# Replacements in a nanobody modelled against a Dactylosporangium cupin domain-containing protein

The target was a cupin domain-containing protein from Dactylosporangium.

Target sequence: MTTSAITPAVRHAQVQSVDLPEKSVAGSAPGGDVYEVSLPMWPDERKGIMKSGIWEATPGLLRGKREGWAEICHIISGRATVTTEGGDAVELGPGDVLVLPDGWRGTWEIHETVRKFYALQRFDTYRP

Starting nanobody, numbered sequentially along the chain: EVQLVESGGGLVQAGGSLRLSCVASGIILSKSIIAWYRQPPGNERDWVATIMIRMTKYADSVKGRFTVSRDNAKNTLYLQMNSLEPEDTATYYCWDLYSDIWGQGTLVTVSS

All structures were computed, and every statement about binding is a prediction from scoring the modelled interface, not a measurement.

## K to T at position 57, L to D at position 97, Y to P at position 98

With these three replacements, the modelled interface deteriorated sharply from the starting design, the initial reference. There, K57 in CDR2 formed a salt bridge with target D33. In CDR3, L97 lay against target R63 and T107, and Y98 against target E85, G106 and T107. The variant removed a positive charge and two hydrophobic surfaces at once and could not be placed reliably, so no single cause could be identified.

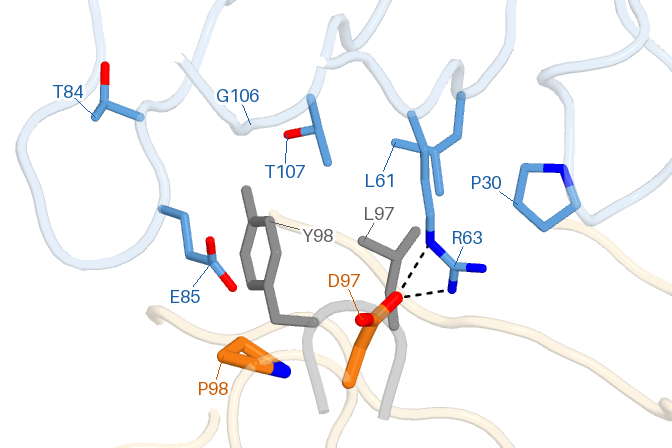
Y to P at position 98 and L to D at position 97 near target R63, E85 and T107, with old side chains gray, new ones orange and target residues blue. Here and below, any dashes link polar atoms that lie close in one sampled model; some don't hold up in repeat predictions, and the text doesn't count them.

## M to L at position 52

The predicted effect of M to L at position 52 was strongly negative. M52 in CDR2 had rested against target L61 and E109, whereas leucine gave no dependable binding geometry. Both side chains are hydrophobic, which suggested that the site needed the reach and flexibility of unbranched methionine.

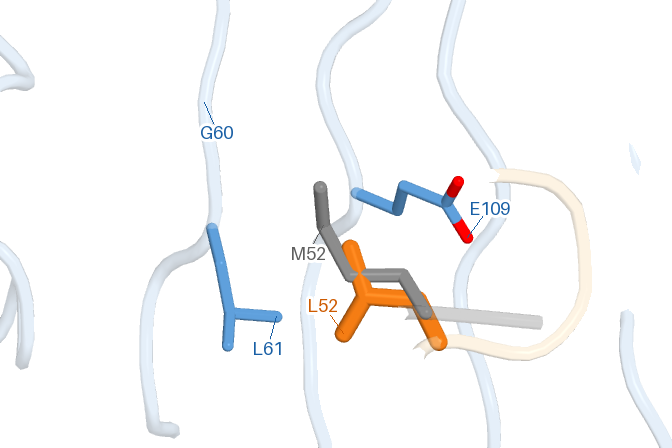
M to L at position 52, with target G60, L61 and E109.

## I to L at position 53, Y to I at position 98, D to S at position 100

This variant was far inferior to the reference by the score. I53 in CDR2 had contacted target T83 and hydrogen-bonded through its backbone to target E109, while D100 in CDR3 only grazed target R63. Losing the ring at position 98 may have mattered, but the modelled complex was uncertain and the three effects were inseparable.

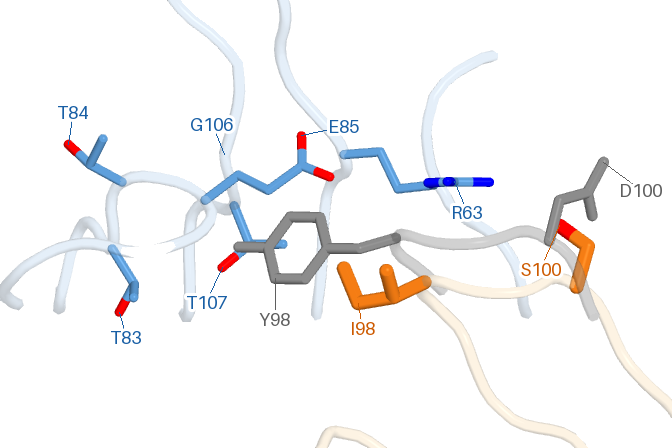
Y to I at position 98 and D to S at position 100, with target R63, E85, G106 and T107.

## M to R at position 55

Predicted affinity decreased when M was replaced by R at position 55 in CDR2. Arginine kept the backbone hydrogen bond to target E109, but exchanged methionine's packing on that residue for packing and a hydrogen bond with target H111. It formed no salt bridge with the nearby glutamate, and the new polar contact apparently did not compensate for the lost nonpolar fit.

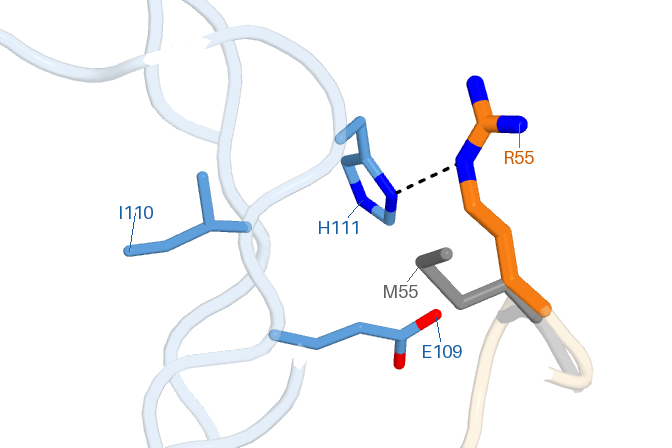
M to R at position 55, with target E109, I110 and H111.

## I to L at position 53, R to Q at position 54, Y to T at position 98

Together, these replacements were expected to reduce affinity greatly. R54 in CDR2 had lain along target T81, E109 and H111 and formed a salt bridge with target E91, which neutral glutamine cannot reproduce. The variant also reshaped the side chain facing target T83 and removed the CDR3 tyrosine ring. No trustworthy pose emerged, and any of these changes could have contributed.

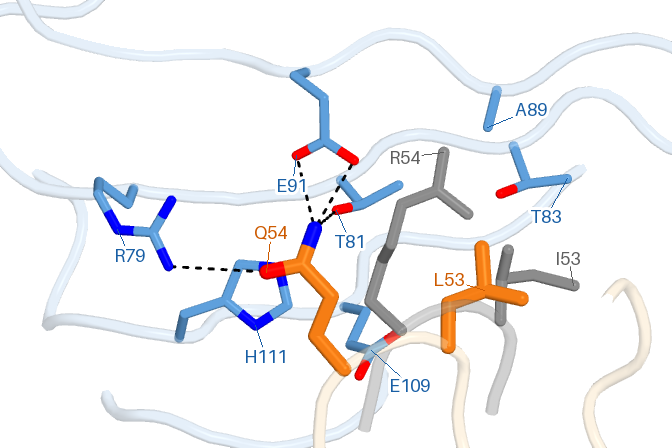
R to Q at position 54 and I to L at position 53, with target T81, T83, E91, E109 and H111.

## R to G at position 54

R to G at position 54 alone produced a large decrease in predicted affinity, and the nanobody's placement became uncertain. Glycine removed both the charge that paired with target E91 and the long chain that covered target T81, E109 and H111. Its flexibility may also have loosened the backbone that hydrogen-bonded to target E109.

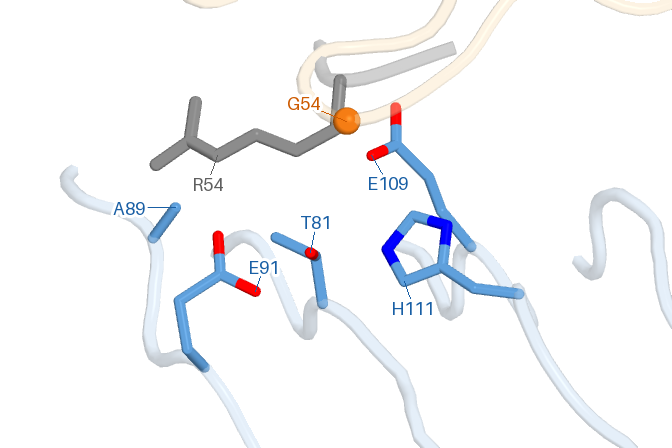
R to G at position 54, with target T81, E91, E109 and H111.

## Y to F at position 98

The modelled interface improved with Y to F at position 98, and this variant became the reference. Phenylalanine contacted the same target residues as tyrosine, E85, G106 and T107, suggesting that the ring was useful and the hydroxyl unnecessary.

Contacts also shifted elsewhere. Framework W47 moved from target D33 to target P30, while the nanobody's Y37 and K57 lost hydrogen bonds to the backbones of target P30 and D33, respectively. These shifts did not clearly explain the gain.

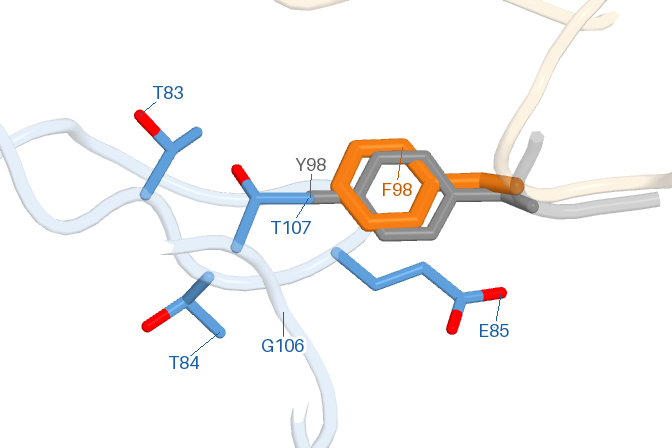
Y to F at position 98, with target E85, G106 and T107.

## W to N at position 95

W to N at position 95 had a strongly negative predicted effect. W95 in CDR3 had contacted both target P30, in a loop, and target R63, in a strand. Aromatic rings pack well against proline and arginine, and small, polar asparagine probably could not fill that space. The variant had no reliable pose.

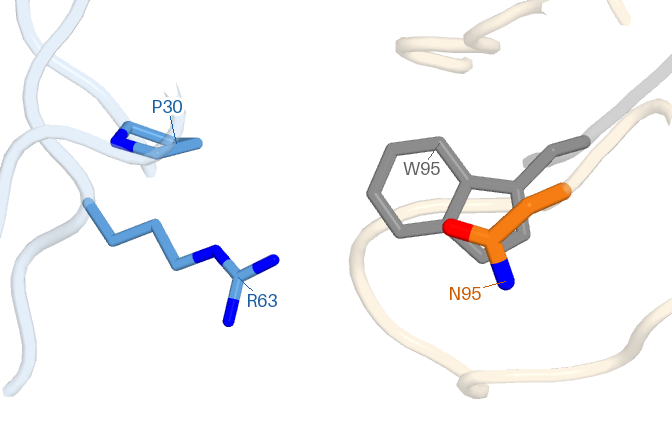
W to N at position 95, with target P30 and R63.

## A to P at position 35, I to N at position 53, F to H at position 98

The modelled interface deteriorated greatly under this combination, leaving the binding mode unresolved. A35 in CDR1 had been in slight contact with target P30, and proline could have distorted the backbone there. Asparagine and histidine made the surfaces facing target T83 and T107 more polar. Each was a plausible liability, but their effects could not be separated.

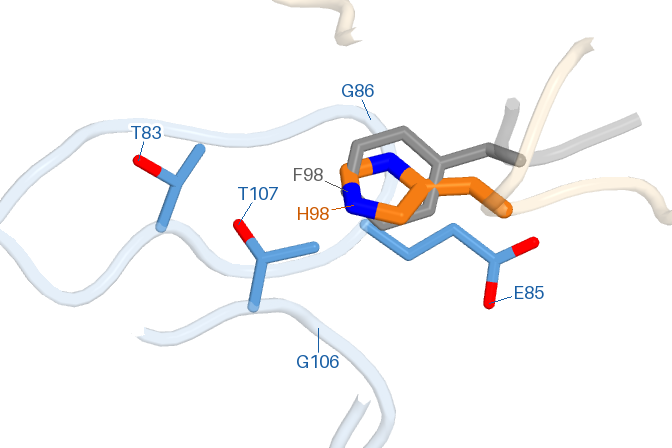
F to H at position 98, with target E85, G106 and T107.

## K to M at position 31, I to A at position 33, F to R at position 98

By the score, this variant was much inferior to the reference. In CDR1, K31 had formed a salt bridge with target D88, and I33 had contacted target L61 and T107. The replacements removed that positive charge, shortened residue 33 and exchanged the CDR3 phenyl ring for a charged chain. The complex was not modelled with confidence, and the loss could not be assigned to any one replacement.

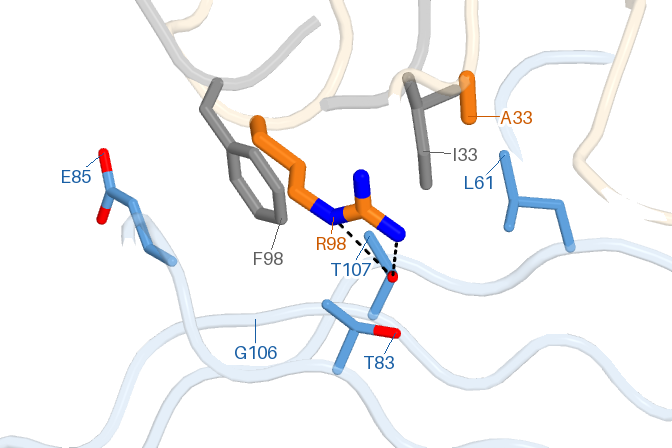
F to R at position 98 and I to A at position 33, with target L61, E85, G106 and T107.

## I to T at position 53, K to Q at position 57, L to I at position 97

Predicted affinity decreased steeply with these replacements. In the reference, I53 contacted target T83, K57 hydrogen-bonded to the backbone of target G31, and L97 rested on target R63. Added polarity at position 53, lost charge at 57 or altered branching at 97 might each have disturbed the fit, but no credible pose was available to distinguish them.

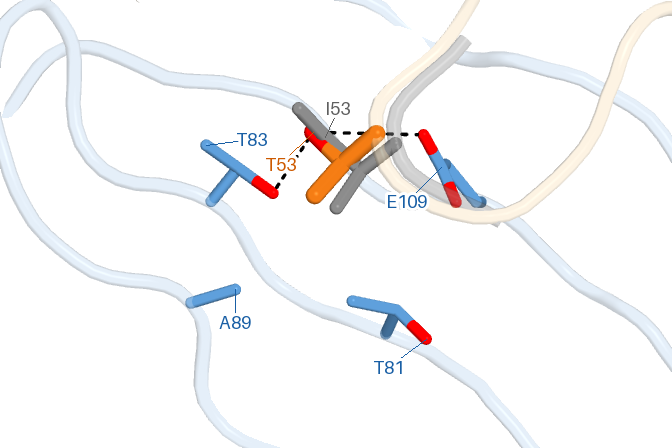
I to T at position 53, with target T81, T83 and E109.

## T to G at position 50

T to G at position 50 was expected to reduce affinity. T50 in CDR2 had only brushed target P30, and glycine made no lasting contact with the target. The variant lost ground even though K57 gained a salt bridge with target D33 and L97 gained contact with target T107. The contacts thus explained little, although threonine may have helped to hold CDR2 in shape.

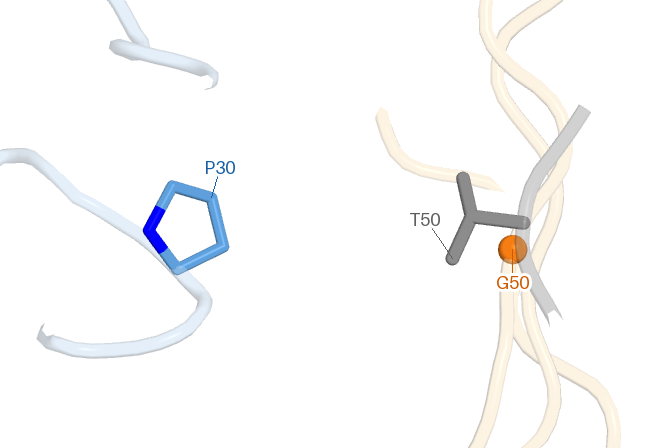
T to G at position 50, with target P30.

## I to M at position 34, K to R at position 57, D to E at position 100

The predicted effect of these replacements was positive, and all three entered the reference. Residue 34 in CDR1 had no persistent target contact before or after. R57 exchanged lysine's hydrogen bond to the target G31 backbone for light contacts with target G31, P59, G60 and I110. E100 formed a salt bridge with target R63, where aspartate had made no stable contact, and T50 gained a hydrogen bond to the backbone of target P30. Glutamate's longer reach offered a plausible explanation, but no replacement was tested alone.

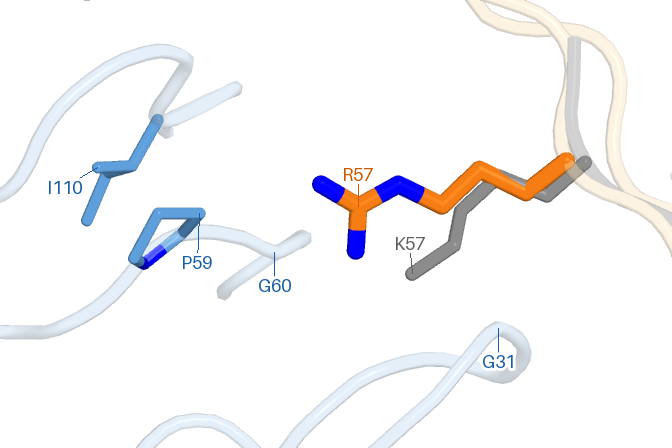
K to R at position 57, with target G31, P59, G60 and I110.

## I to A at position 33

Predicted affinity increased with I to A at position 33, which was carried into the reference. Isoleucine had pressed against target L61 and T107, whereas alanine only skimmed T107. CDR2 gained contacts in return: T50 with target L61, M52 with target T107 and M55 with target G60. The smaller side chain apparently let CDR2 settle closer to these strands. The same replacement had been part of a much inferior combination, showing how a grouped change can conceal a useful one.

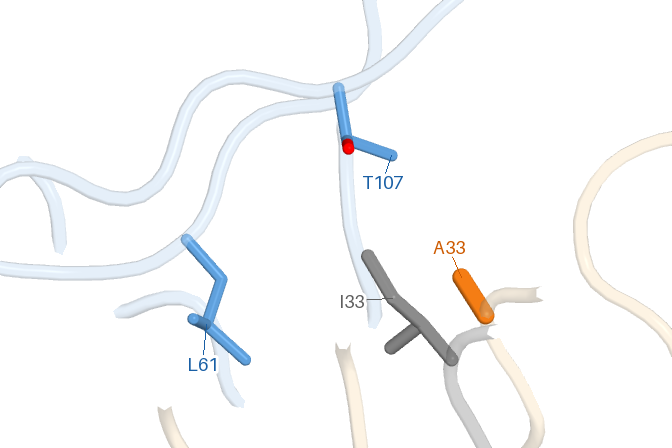
I to A at position 33, with target L61 and T107.

## R to T at position 57

The modelled interface deteriorated severely with R to T at position 57. In the current reference, R57 formed a salt bridge with target D33 and lay against target L61. Short, neutral threonine gave no reliable pose. Together with the earlier combinations that placed threonine or glutamine here, this suggested a need for a long, positively charged side chain.

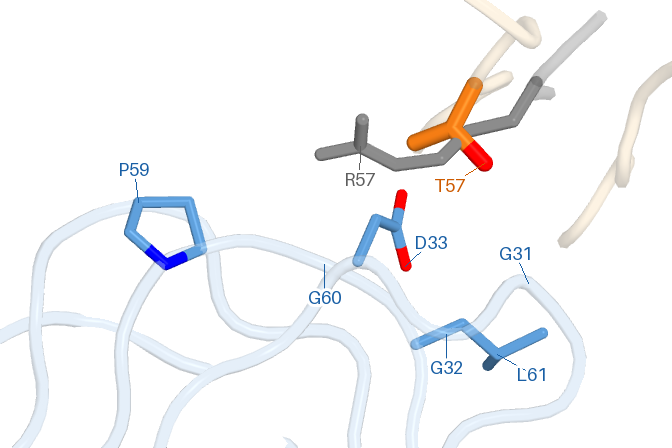
R to T at position 57, with target D33, G60 and L61.

## A to S at position 35

A to S at position 35 was expected to reduce affinity substantially. Alanine had made only marginal contact with target P30, so the contacts did not account for the size of the loss or the uncertain pose. One possibility was that a hydroxyl was poorly accommodated in a confined, nonpolar space.

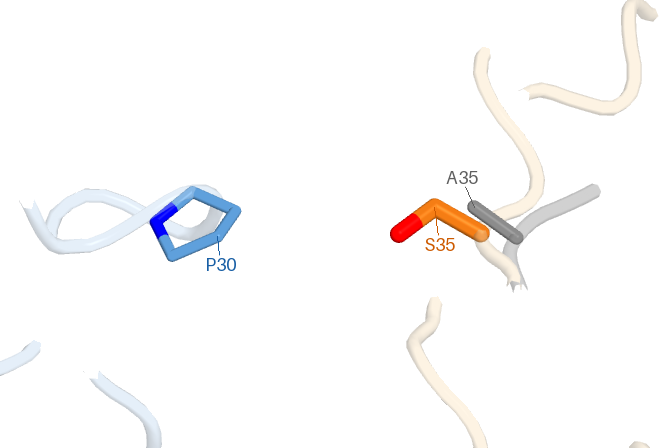
A to S at position 35, with target P30.

## M to I at position 55

The variant with M to I at position 55 was far inferior by the score. M55 by now contacted target G60, L61, E109 and H111 and retained its backbone hydrogen bond to E109. Isoleucine, shorter and branched near the backbone, left the complex poorly defined. Since arginine had also been unfavorable, the site appeared to prefer a chain that was both flexible and uncharged.

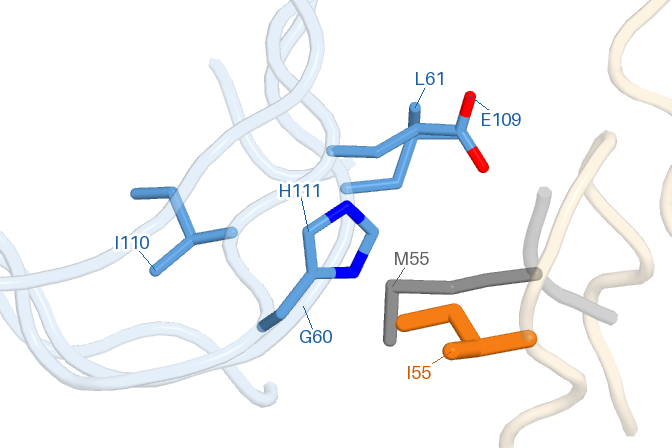
M to I at position 55, with target G60, L61, E109 and H111.

## W to I at position 95

A large decrease in predicted affinity followed W to I at position 95. Tryptophan had rested on target P30 in the reference, and isoleucine yielded no convincing pose. Taken with the asparagine variant, this implied that hydrophobicity alone was insufficient and that the broad, flat ring mattered.

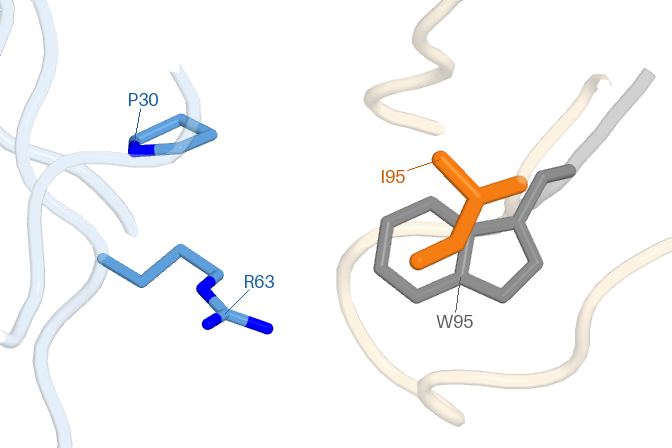
W to I at position 95, with target P30 and R63.

## F to Y at position 98

The predicted effect of F to Y at position 98 was strongly negative, and the reference was retained. F98 now contacted target R63, E85, R105, G106 and T107 and made a backbone hydrogen bond to R105. Tyrosine had been compatible with the starting complex but gave no dependable pose here. The more closely surrounded ring may have had less room for a hydroxyl, so the cost of a replacement appeared to depend on the rest of the design.

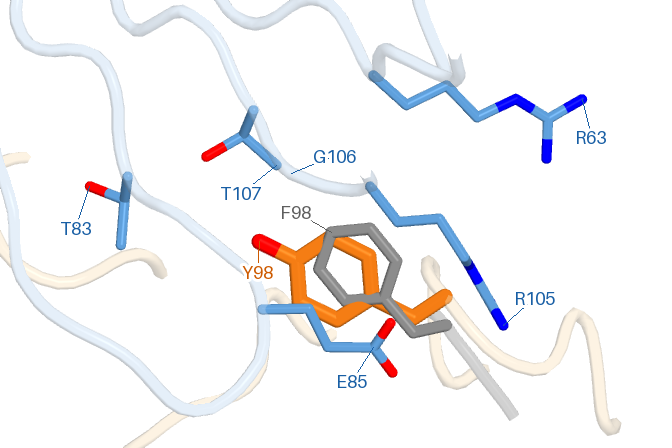
F to Y at position 98, with target R63, E85, R105, G106 and T107.

## The best design and what the predictions favor

The best design was far superior to the starting nanobody by the score, and its interface was modelled with confidence. It carried I to A at position 33, I to M at position 34, K to R at position 57, Y to F at position 98 and D to E at position 100.

Final sequence: EVQLVESGGGLVQAGGSLRLSCVASGIILSKSAMAWYRQPPGNERDWVATIMIRMTRYADSVKGRFTVSRDNAKNTLYLQMNSLEPEDTATYYCWDLFSEIWGQGTLVTVSS

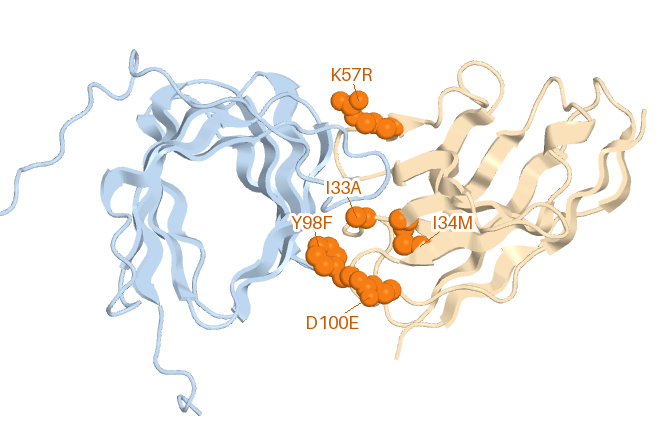
The final complex, with the target pale blue, the nanobody pale orange and side chains that differ from the start as orange spheres.

CDR2 carried much of the modelled interface, with backbone hydrogen bonds from residues 53 to 55 to target E109. The predictions favored flexible methionines at positions 52 and 55 against target L61 and E109, arginine at 54 toward target E91, and a long cationic side chain at 57 toward target D33. I53 contacted target T83 but was never varied alone.

In CDR3, the predictions favored tryptophan at 95 against target P30 and phenylalanine at 98 against target R105 to T107. L97 and E100 engaged target R63, and K31 in CDR1 paired with target D88, although their individual contributions were not isolated. Alanine was preferred at 33 and 35, and threonine at 50 beside target P30 and L61.

The predictions argued against branched side chains at 52 and 55, arginine at 55, glycine at 50 or 54, short neutral residues at 57, loss of the ring at 95, and an added hydroxyl at 35 or 98.